# A minibinder against a bulb-type lectin domain

The starting design is a 70-residue minibinder that rests two helices and a loop against its target, a bulb-type lectin domain-containing protein from Burkholderiales.

Target sequence: MSSIVIFSELGEVKIVDEPNYTFGSQDNVQRYTQEENLQPQYTPTSTHGVFLNGAPVVVFGAPGGCSSVHTHSALILNSKLFLAVGDSVVCFSLNDLKLSWASVVDEATCFGIYYESKRMALISHGELDVARLDKNGKILWSSSGADIFSEGFRLEEEYIVVTDFNQRNYRFNYETGVSV

Starting design: MRMEDRRPEPRMDRMEEAKEFLEEFSEELEYLAEEYGLTLAEVRRLASRYAIPQHFEAFEEALRELARSR

Here is the predicted structure of the unmutated complex.
Amino acid sequence: MSSIVIFSELGEVKIVDEPNYTFGSQDNVQRYTQEENLQPQYTPTSTHGVFLNGAPVVVFGAPGGCSSVHTHSALILNSKLFLAVGDSVVCFSLNDLKLSWASVVDEATCFGIYYESKRMALISHGELDVARLDKNGKILWSSSGADIFSEGFRLEEEYIVVTDFNQRNYRFNYETGVSV
Amino acid sequence: MRMEDRRPEPRMDRMEEAKEFLEEFSEELEYLAEEYGLTLAEVRRLASRYAIPQHFEAFEEALRELARSR
């Protein structure tokens, strides 16, 4: 069981893992004002709930691998919540409590979402792909490696640095995603 | 235990699940790479994409398709 709390200008945002949540069911222990099953043709493997100031405002479900809720699962910029769930990143507006966009960022699982403030770069760390998104959720570039990106991820000043299962290091250019 | 018969732990995080799978079945994945004339990286990428062991039959079909496209 995991959850994180992020403070925003609109109040306290809490992200919780909801592994037993069933979309469309009246029998869920926790209820949410909105349900967003991002790819309803698939059975979700990950389900994450969002609370704003203690109110359960939305629950997201996505396929792919089972994502956890941890420090890098979400971030808040300009009253918008960016959340990694399954194979996807969502952008949810806290001002009007509406989904702004959802984007599939990895062929398997999105492990986390990051922001590099100098370039205003939104970066997703996935199992198979690292991607940069614009503010509207469009994938500007996506880059893969020889194996899963399981052994480290960090944003350095000049490069995105990731290490794969075989300890191979990658440095991706922020603007192009090209390995250097 | 056979690769297709392994069951993941309930509620295991995907990064942890994937690493345990690759460590446990590294020799079998190498065998599949040789059998299908693929690189080990190609086989591991497909294994991750299909979140095996849950979708082993789809994974095997994908291996055949990739090998055929060579």

All structures and outcomes described here come from computation, not from measurement.

In the binder's loop, Asp13 hydrogen-bonds to target Ser68. On helix 1, Arg14 and Lys19 form salt bridges with target Glu127 and Glu151, respectively, while Met15 lies against target Phe111. On helix 2, Arg44 pairs with target Asp147, and Ser48 hydrogen-bonds to target Glu127. Each variant is made from the current lead, meaning the best design so far, and compared with it.

## The helices over target Leu128, Ile148 and Phe165

The L22V variant underperforms the starting design in silico. Leu22, on helix 1, contacts target Ile148 and Phe165, and with valine no reliable placement of the binder is found. Valine is shorter and less comfortable in a helix, so it may cover this hydrophobic patch less well. Leucine stays.

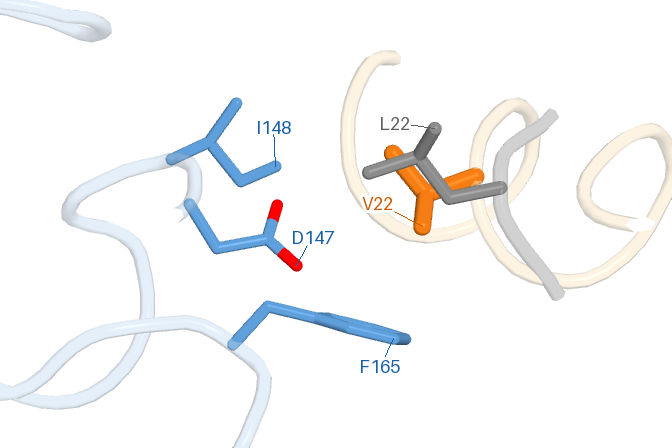
L22V beside target Asp147, Ile148 and Phe165, with the old side chain in gray, the new one in orange and target residues in blue. Here and below, any dashes link polar atoms that lie close in one sampled model; the description keeps to bonds found in a majority of the models.

With R49E, on helix 2, the modelled interaction gets much weaker. Binder Arg49 only grazes target Glu107, Ala108 and Leu128, yet the variant cannot be placed with confidence. Repulsion between the new glutamate and target Glu107 is a plausible cause, and the mutation is dropped.

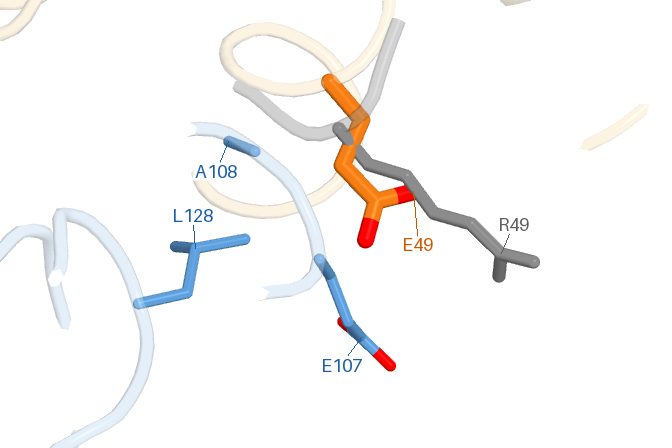
R49E laid onto the earlier design's pose, near target Glu107, Ala108 and Leu128.

A18F, on helix 1, leaves the score about level. Alanine lightly touches target Glu127 and Ile148, whereas phenylalanine sits against Ile148. Helix 2 gains contacts with target Asp147 and Glu127, but binder Arg14, Leu22 and Glu23 lose theirs with target Gly65, Ile148 and Phe165, respectively. These gains and losses may cancel, and the starting design remains the current lead.

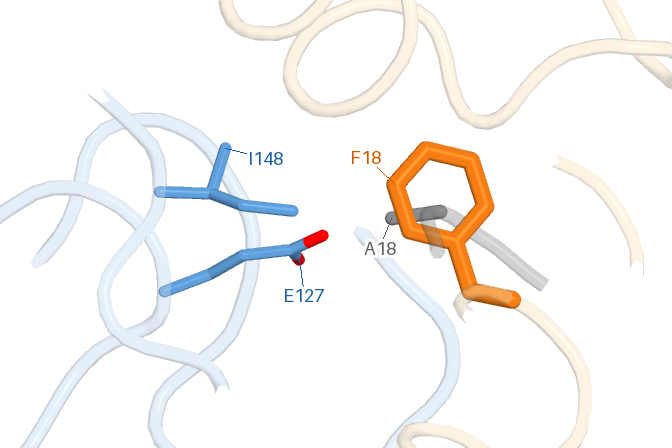
A18F with target Glu127 and Ile148.

Together, R44Y and R45L on helix 2 are expected to hurt greatly. Binder Arg44 forms the salt bridge to target Asp147 and contacts Phe165, while binder Arg45 rests on target Leu128. The variant has no dependable binding geometry and is set aside. Removing two positive charges near an aspartate is probably costly, although the two effects cannot be separated.

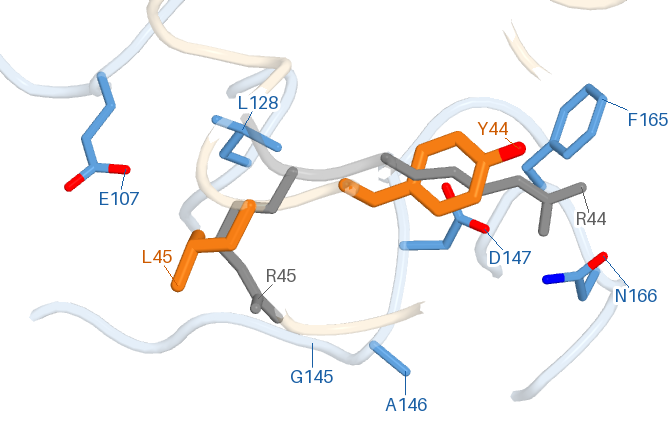
R44Y and R45L laid onto the earlier design's pose, near target Leu128, Ala146, Asp147 and Phe165.

The variant combining K19E on helix 1 with A41F on helix 2 is far inferior by the score. In the current lead, Lys19 pairs with target Glu151 and Ala41 meets target Ala146; the new contacts are unknown because the variant's placement is uncertain. Charge repulsion at the first site or crowding at the second could be responsible. Neither mutation is kept.

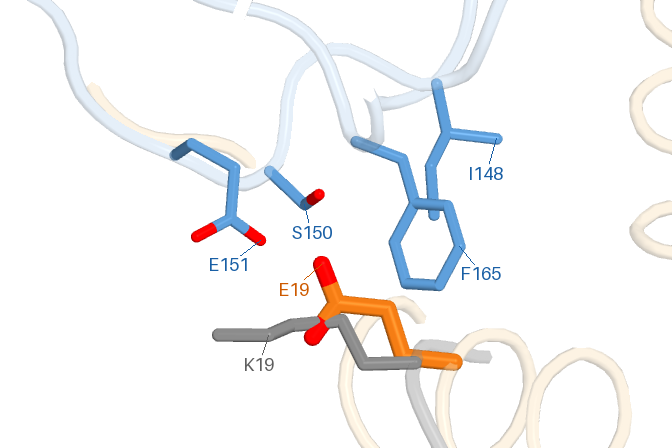
K19E laid onto the earlier design's pose, with target Ile148, Ser150, Glu151 and Phe165.

## The interface from target Cys66 to Asp147

R11W in the loop, made with E23D on helix 1, underperforms by a wide margin in silico. Binder Arg11 has no steady partner at this stage, and binder Glu23 leans on target Phe165. The variant yields no trustworthy pose, so the contacts do little to explain the drop or assign it to either mutation. Both are discarded.

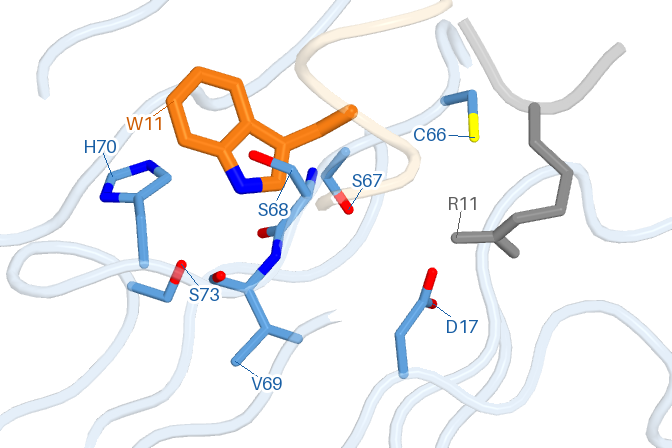
R11W laid onto the earlier design's pose, near target Asp17, Cys66, Ser68 and His70.

R49K outperforms the starting design in silico and becomes the current lead. Like arginine, the lysine only skims target Glu107, Ala108 and Leu128. The differences lie elsewhere: binder Arg11 gains a hydrogen bond to the backbone of target Thr45 and a contact with Cys66, and binder Ser48 settles against target Glu127, while binder Arg44 loses some contact with target Asp147. Read alongside R49E, this suggests that position 49 suits a positive charge, though the local contacts do not show why lysine is preferred.

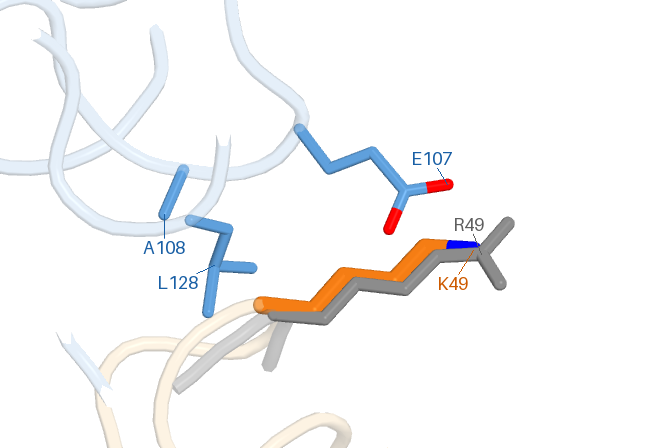
R49K beside target Glu107, Ala108 and Leu128.

When A18M and A41G are made together, the modelled interaction gets much stronger, and both are carried forward. Binder Met18 reaches target Ile148 and Ser150, where alanine made little contact; its flexible chain may fit more easily than the rigid phenylalanine ring. Binder Gly41 brushes target Ala146, as alanine did, and now Asp147 too. Binder Arg45 exchanges a salt bridge to target Asp129 for a hydrogen bond to the Leu128 backbone and contact with Asp147, and binder Lys49 gains a salt bridge to target Glu107. Binder Asp13 and Glu23 lose some contact. This variant alone cannot divide the credit between its mutations.

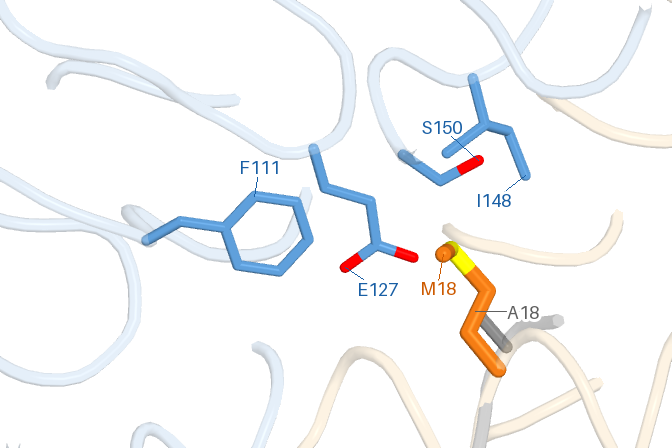
A18M among target Phe111, Glu127, Ile148 and Ser150.

## The binder's N-terminal loop

R6W is expected to help, and it joins the current lead. Neither arginine nor tryptophan holds a steady contact with the target from this loop position, so the interface offers no explanation for the gain.

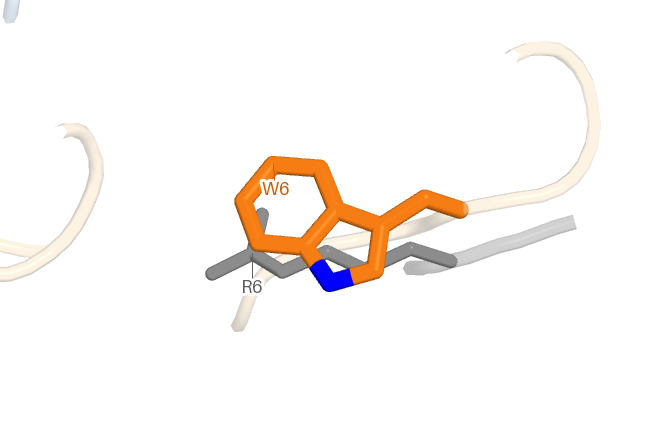
R6W, with no target residue close enough to be drawn.

By the score, R11V is inferior to the current lead. Binder Arg11 by now hydrogen-bonds to target Thr47 and to the backbones of Pro19 and Thr45, and it also lies against target Cys66. Valine, short and nonpolar, keeps none of these contacts. Helix 1 makes some new ones, but its Arg14 loses a backbone hydrogen bond with target Cys66. Arg11 probably helps anchor the loop, and it is retained.

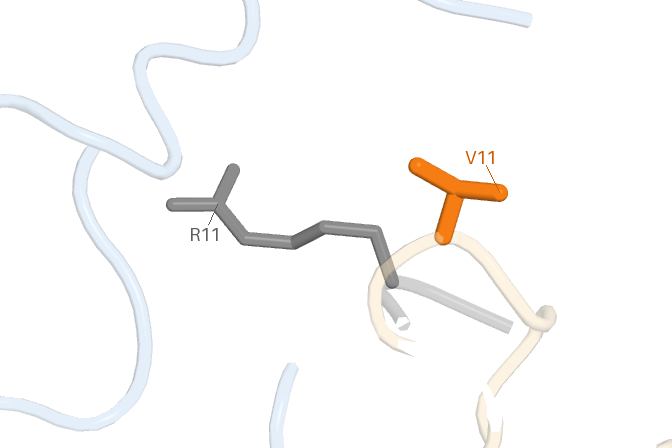
R11V with the old binder laid onto the new pose and no target residue near enough to be drawn.

## Helix 2 along target Leu128, Ala146 and Asp147

R45Y strongly underperforms in silico. The arginine hydrogen-bonds to the backbone of target Leu128 and lies against Leu128 and Asp147. With tyrosine the binder adopts a different pose, in which the ring meets target Gly64, Gly65, Ala108 and Glu127. These contacts apparently do not make up for the original arrangement, and arginine stays.

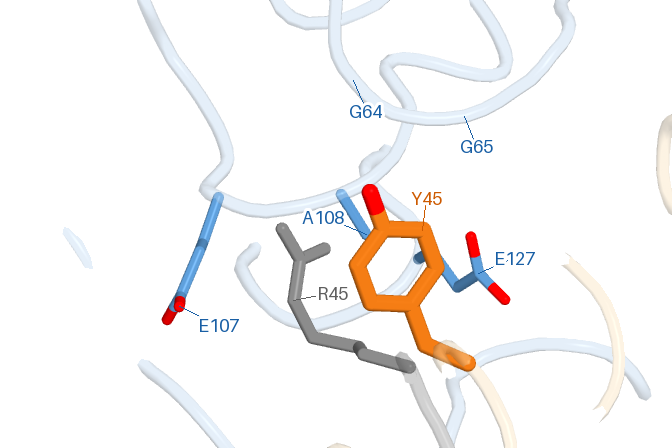
R45Y with the old binder laid onto the new pose, near target Gly64, Gly65, Ala108 and Glu127.

Pairing R45I with S48W makes the modelled interaction much weaker. Binder Ile45 still contacts target Leu128 and Asp147, but its side chain cannot donate the hydrogen bond. Binder Trp48 preserves serine's hydrogen bond to target Glu127 and contact with Ile148, adding bulk against Glu127. Farther away, binder Arg11 loses its hydrogen bonds to the target backbone. Either mutation might shift the binder, and neither is adopted.

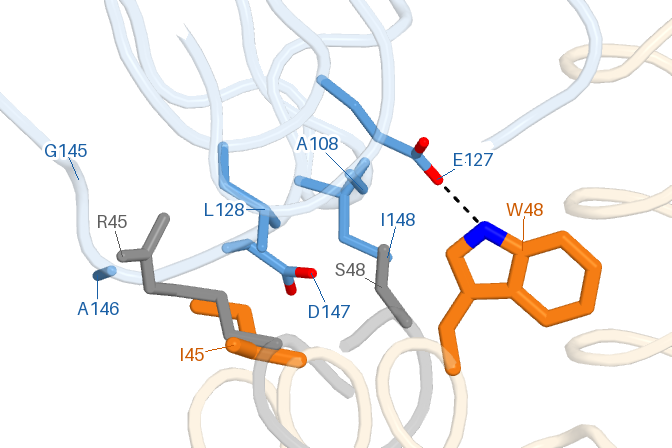
R45I and S48W with target Glu127, Leu128, Asp147 and Ile148.

G41I is expected to hurt substantially. Glycine only just reaches target Ala146 and Asp147, whereas isoleucine presses on Ala146. Binder Lys19 and Leu22 gain contacts, but binder Arg11 loses its hydrogen bonds to target Pro19 and Thr45. A branched side chain may act as a wedge here, changing how the whole binder sits. The current lead is unchanged.

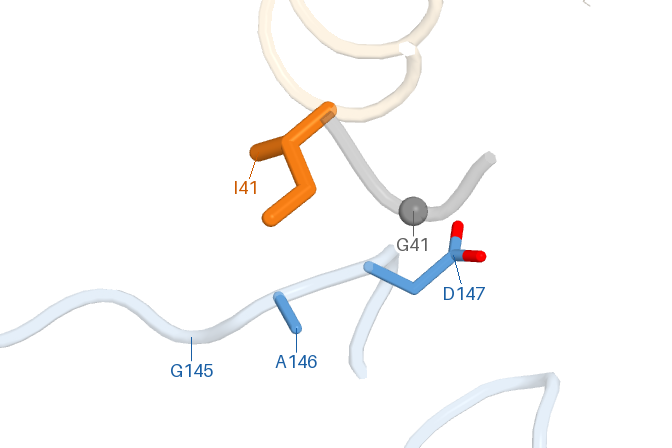
G41I facing target Gly145, Ala146 and Asp147.

G41A, which restores the starting residue, is far inferior by the score. Alanine makes firmer contact with target Asp147 than glycine does. Elsewhere, binder Asp13 and Arg45 gain contacts, while binder Arg11 no longer rests against target Thr45. These modest shifts hardly explain so large an effect, but the variant isolates position 41 and shows that glycine matters with Met18 present. Perhaps even a methyl group hinders the approach of helix 2. Glycine is kept.

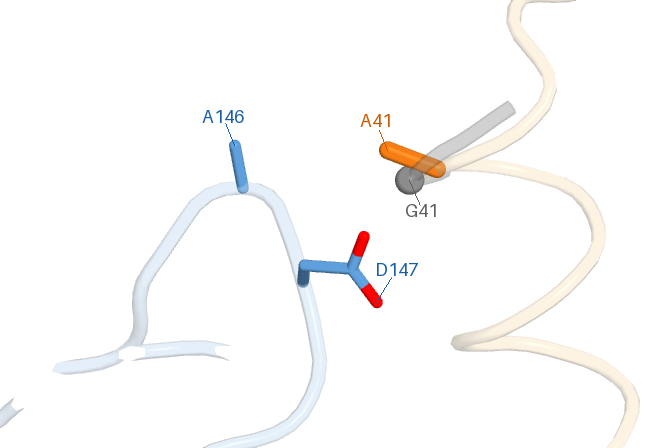
G41A next to target Ala146 and Asp147.

The variant carrying D13A in the loop and R45K underperforms heavily in silico. Alanine gives up the aspartate's hydrogen bond to target Ser68. Lysine keeps the charge and the contacts with target Leu128 and Asp147, but hydrogen-bonds to the backbone of Gly145 instead of Leu128. Binder Arg11 also loses its bonds to target Thr45 and Thr47. A looser loop or the redirected hydrogen bond could account for the result, and both mutations are dropped.

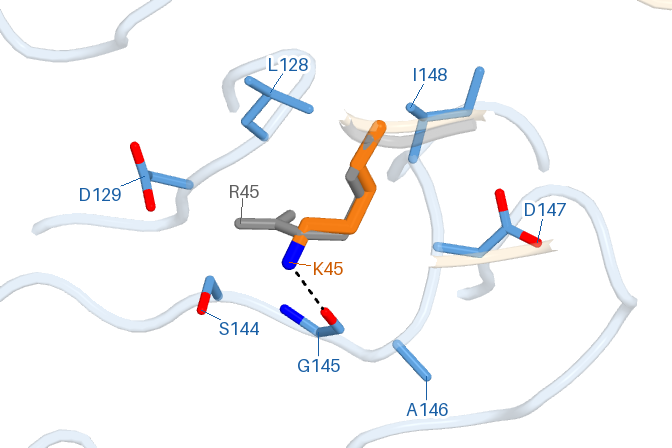
R45K among target Leu128, Asp129, Gly145 and Asp147.

With E42R, the modelled interaction gets far weaker. Binder Glu42 has only a glancing contact with target Ala146, and the variant cannot be positioned reliably, so the contacts leave the result unexplained. One possibility is that another positive charge near binder Arg44 and Arg45 destabilizes helix 2. Glutamate remains.

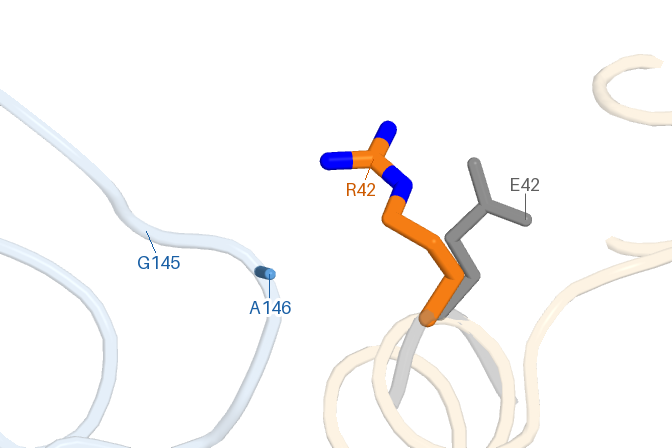
E42R laid onto the earlier design's pose, beside target Gly145 and Ala146.

## The interface as a whole

The best design of the series carries R6W, A18M, A41G and R49K. It far outperforms the starting design in silico, and its interface is predicted with confidence.

Final design: MRMEDWRPEPRMDRMEEMKEFLEEFSEELEYLAEEYGLTLGEVRRLASKYAIPQHFEAFEEALRELARSR

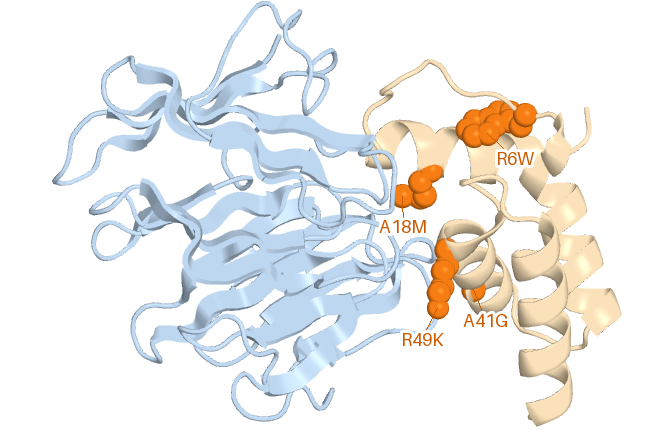
The whole final complex, with the target in pale blue, the binder in pale orange and side chains that differ from the start as orange spheres.

The predictions favor a binder that meets this target's acidic residues with positive charges. Binder Arg14, Lys19, Arg44 and Lys49 pair with target Glu127, Glu151, Asp147 and Glu107, respectively. Alongside them, nonpolar side chains with enough reach, Met15, Met18 and Leu22, cover target Phe111, Ile148 and Phe165. The case for binder Arg14 and Met15 rests on modelled contacts alone, since neither is varied.

The predictions also favor arginine at binder positions 11 and 45, where it hydrogen-bonds to the target backbone, and the best design keeps small polar residues at 13 and 48 for target Ser68 and Glu127. Binder position 41 does best as glycine, and tryptophan is preferred to arginine at position 6 for no visible reason. The changes predicted to be worth avoiding are a side chain at 41, charge reversal at 42 or 49, valine at 11 or 22, and the loss of Arg45.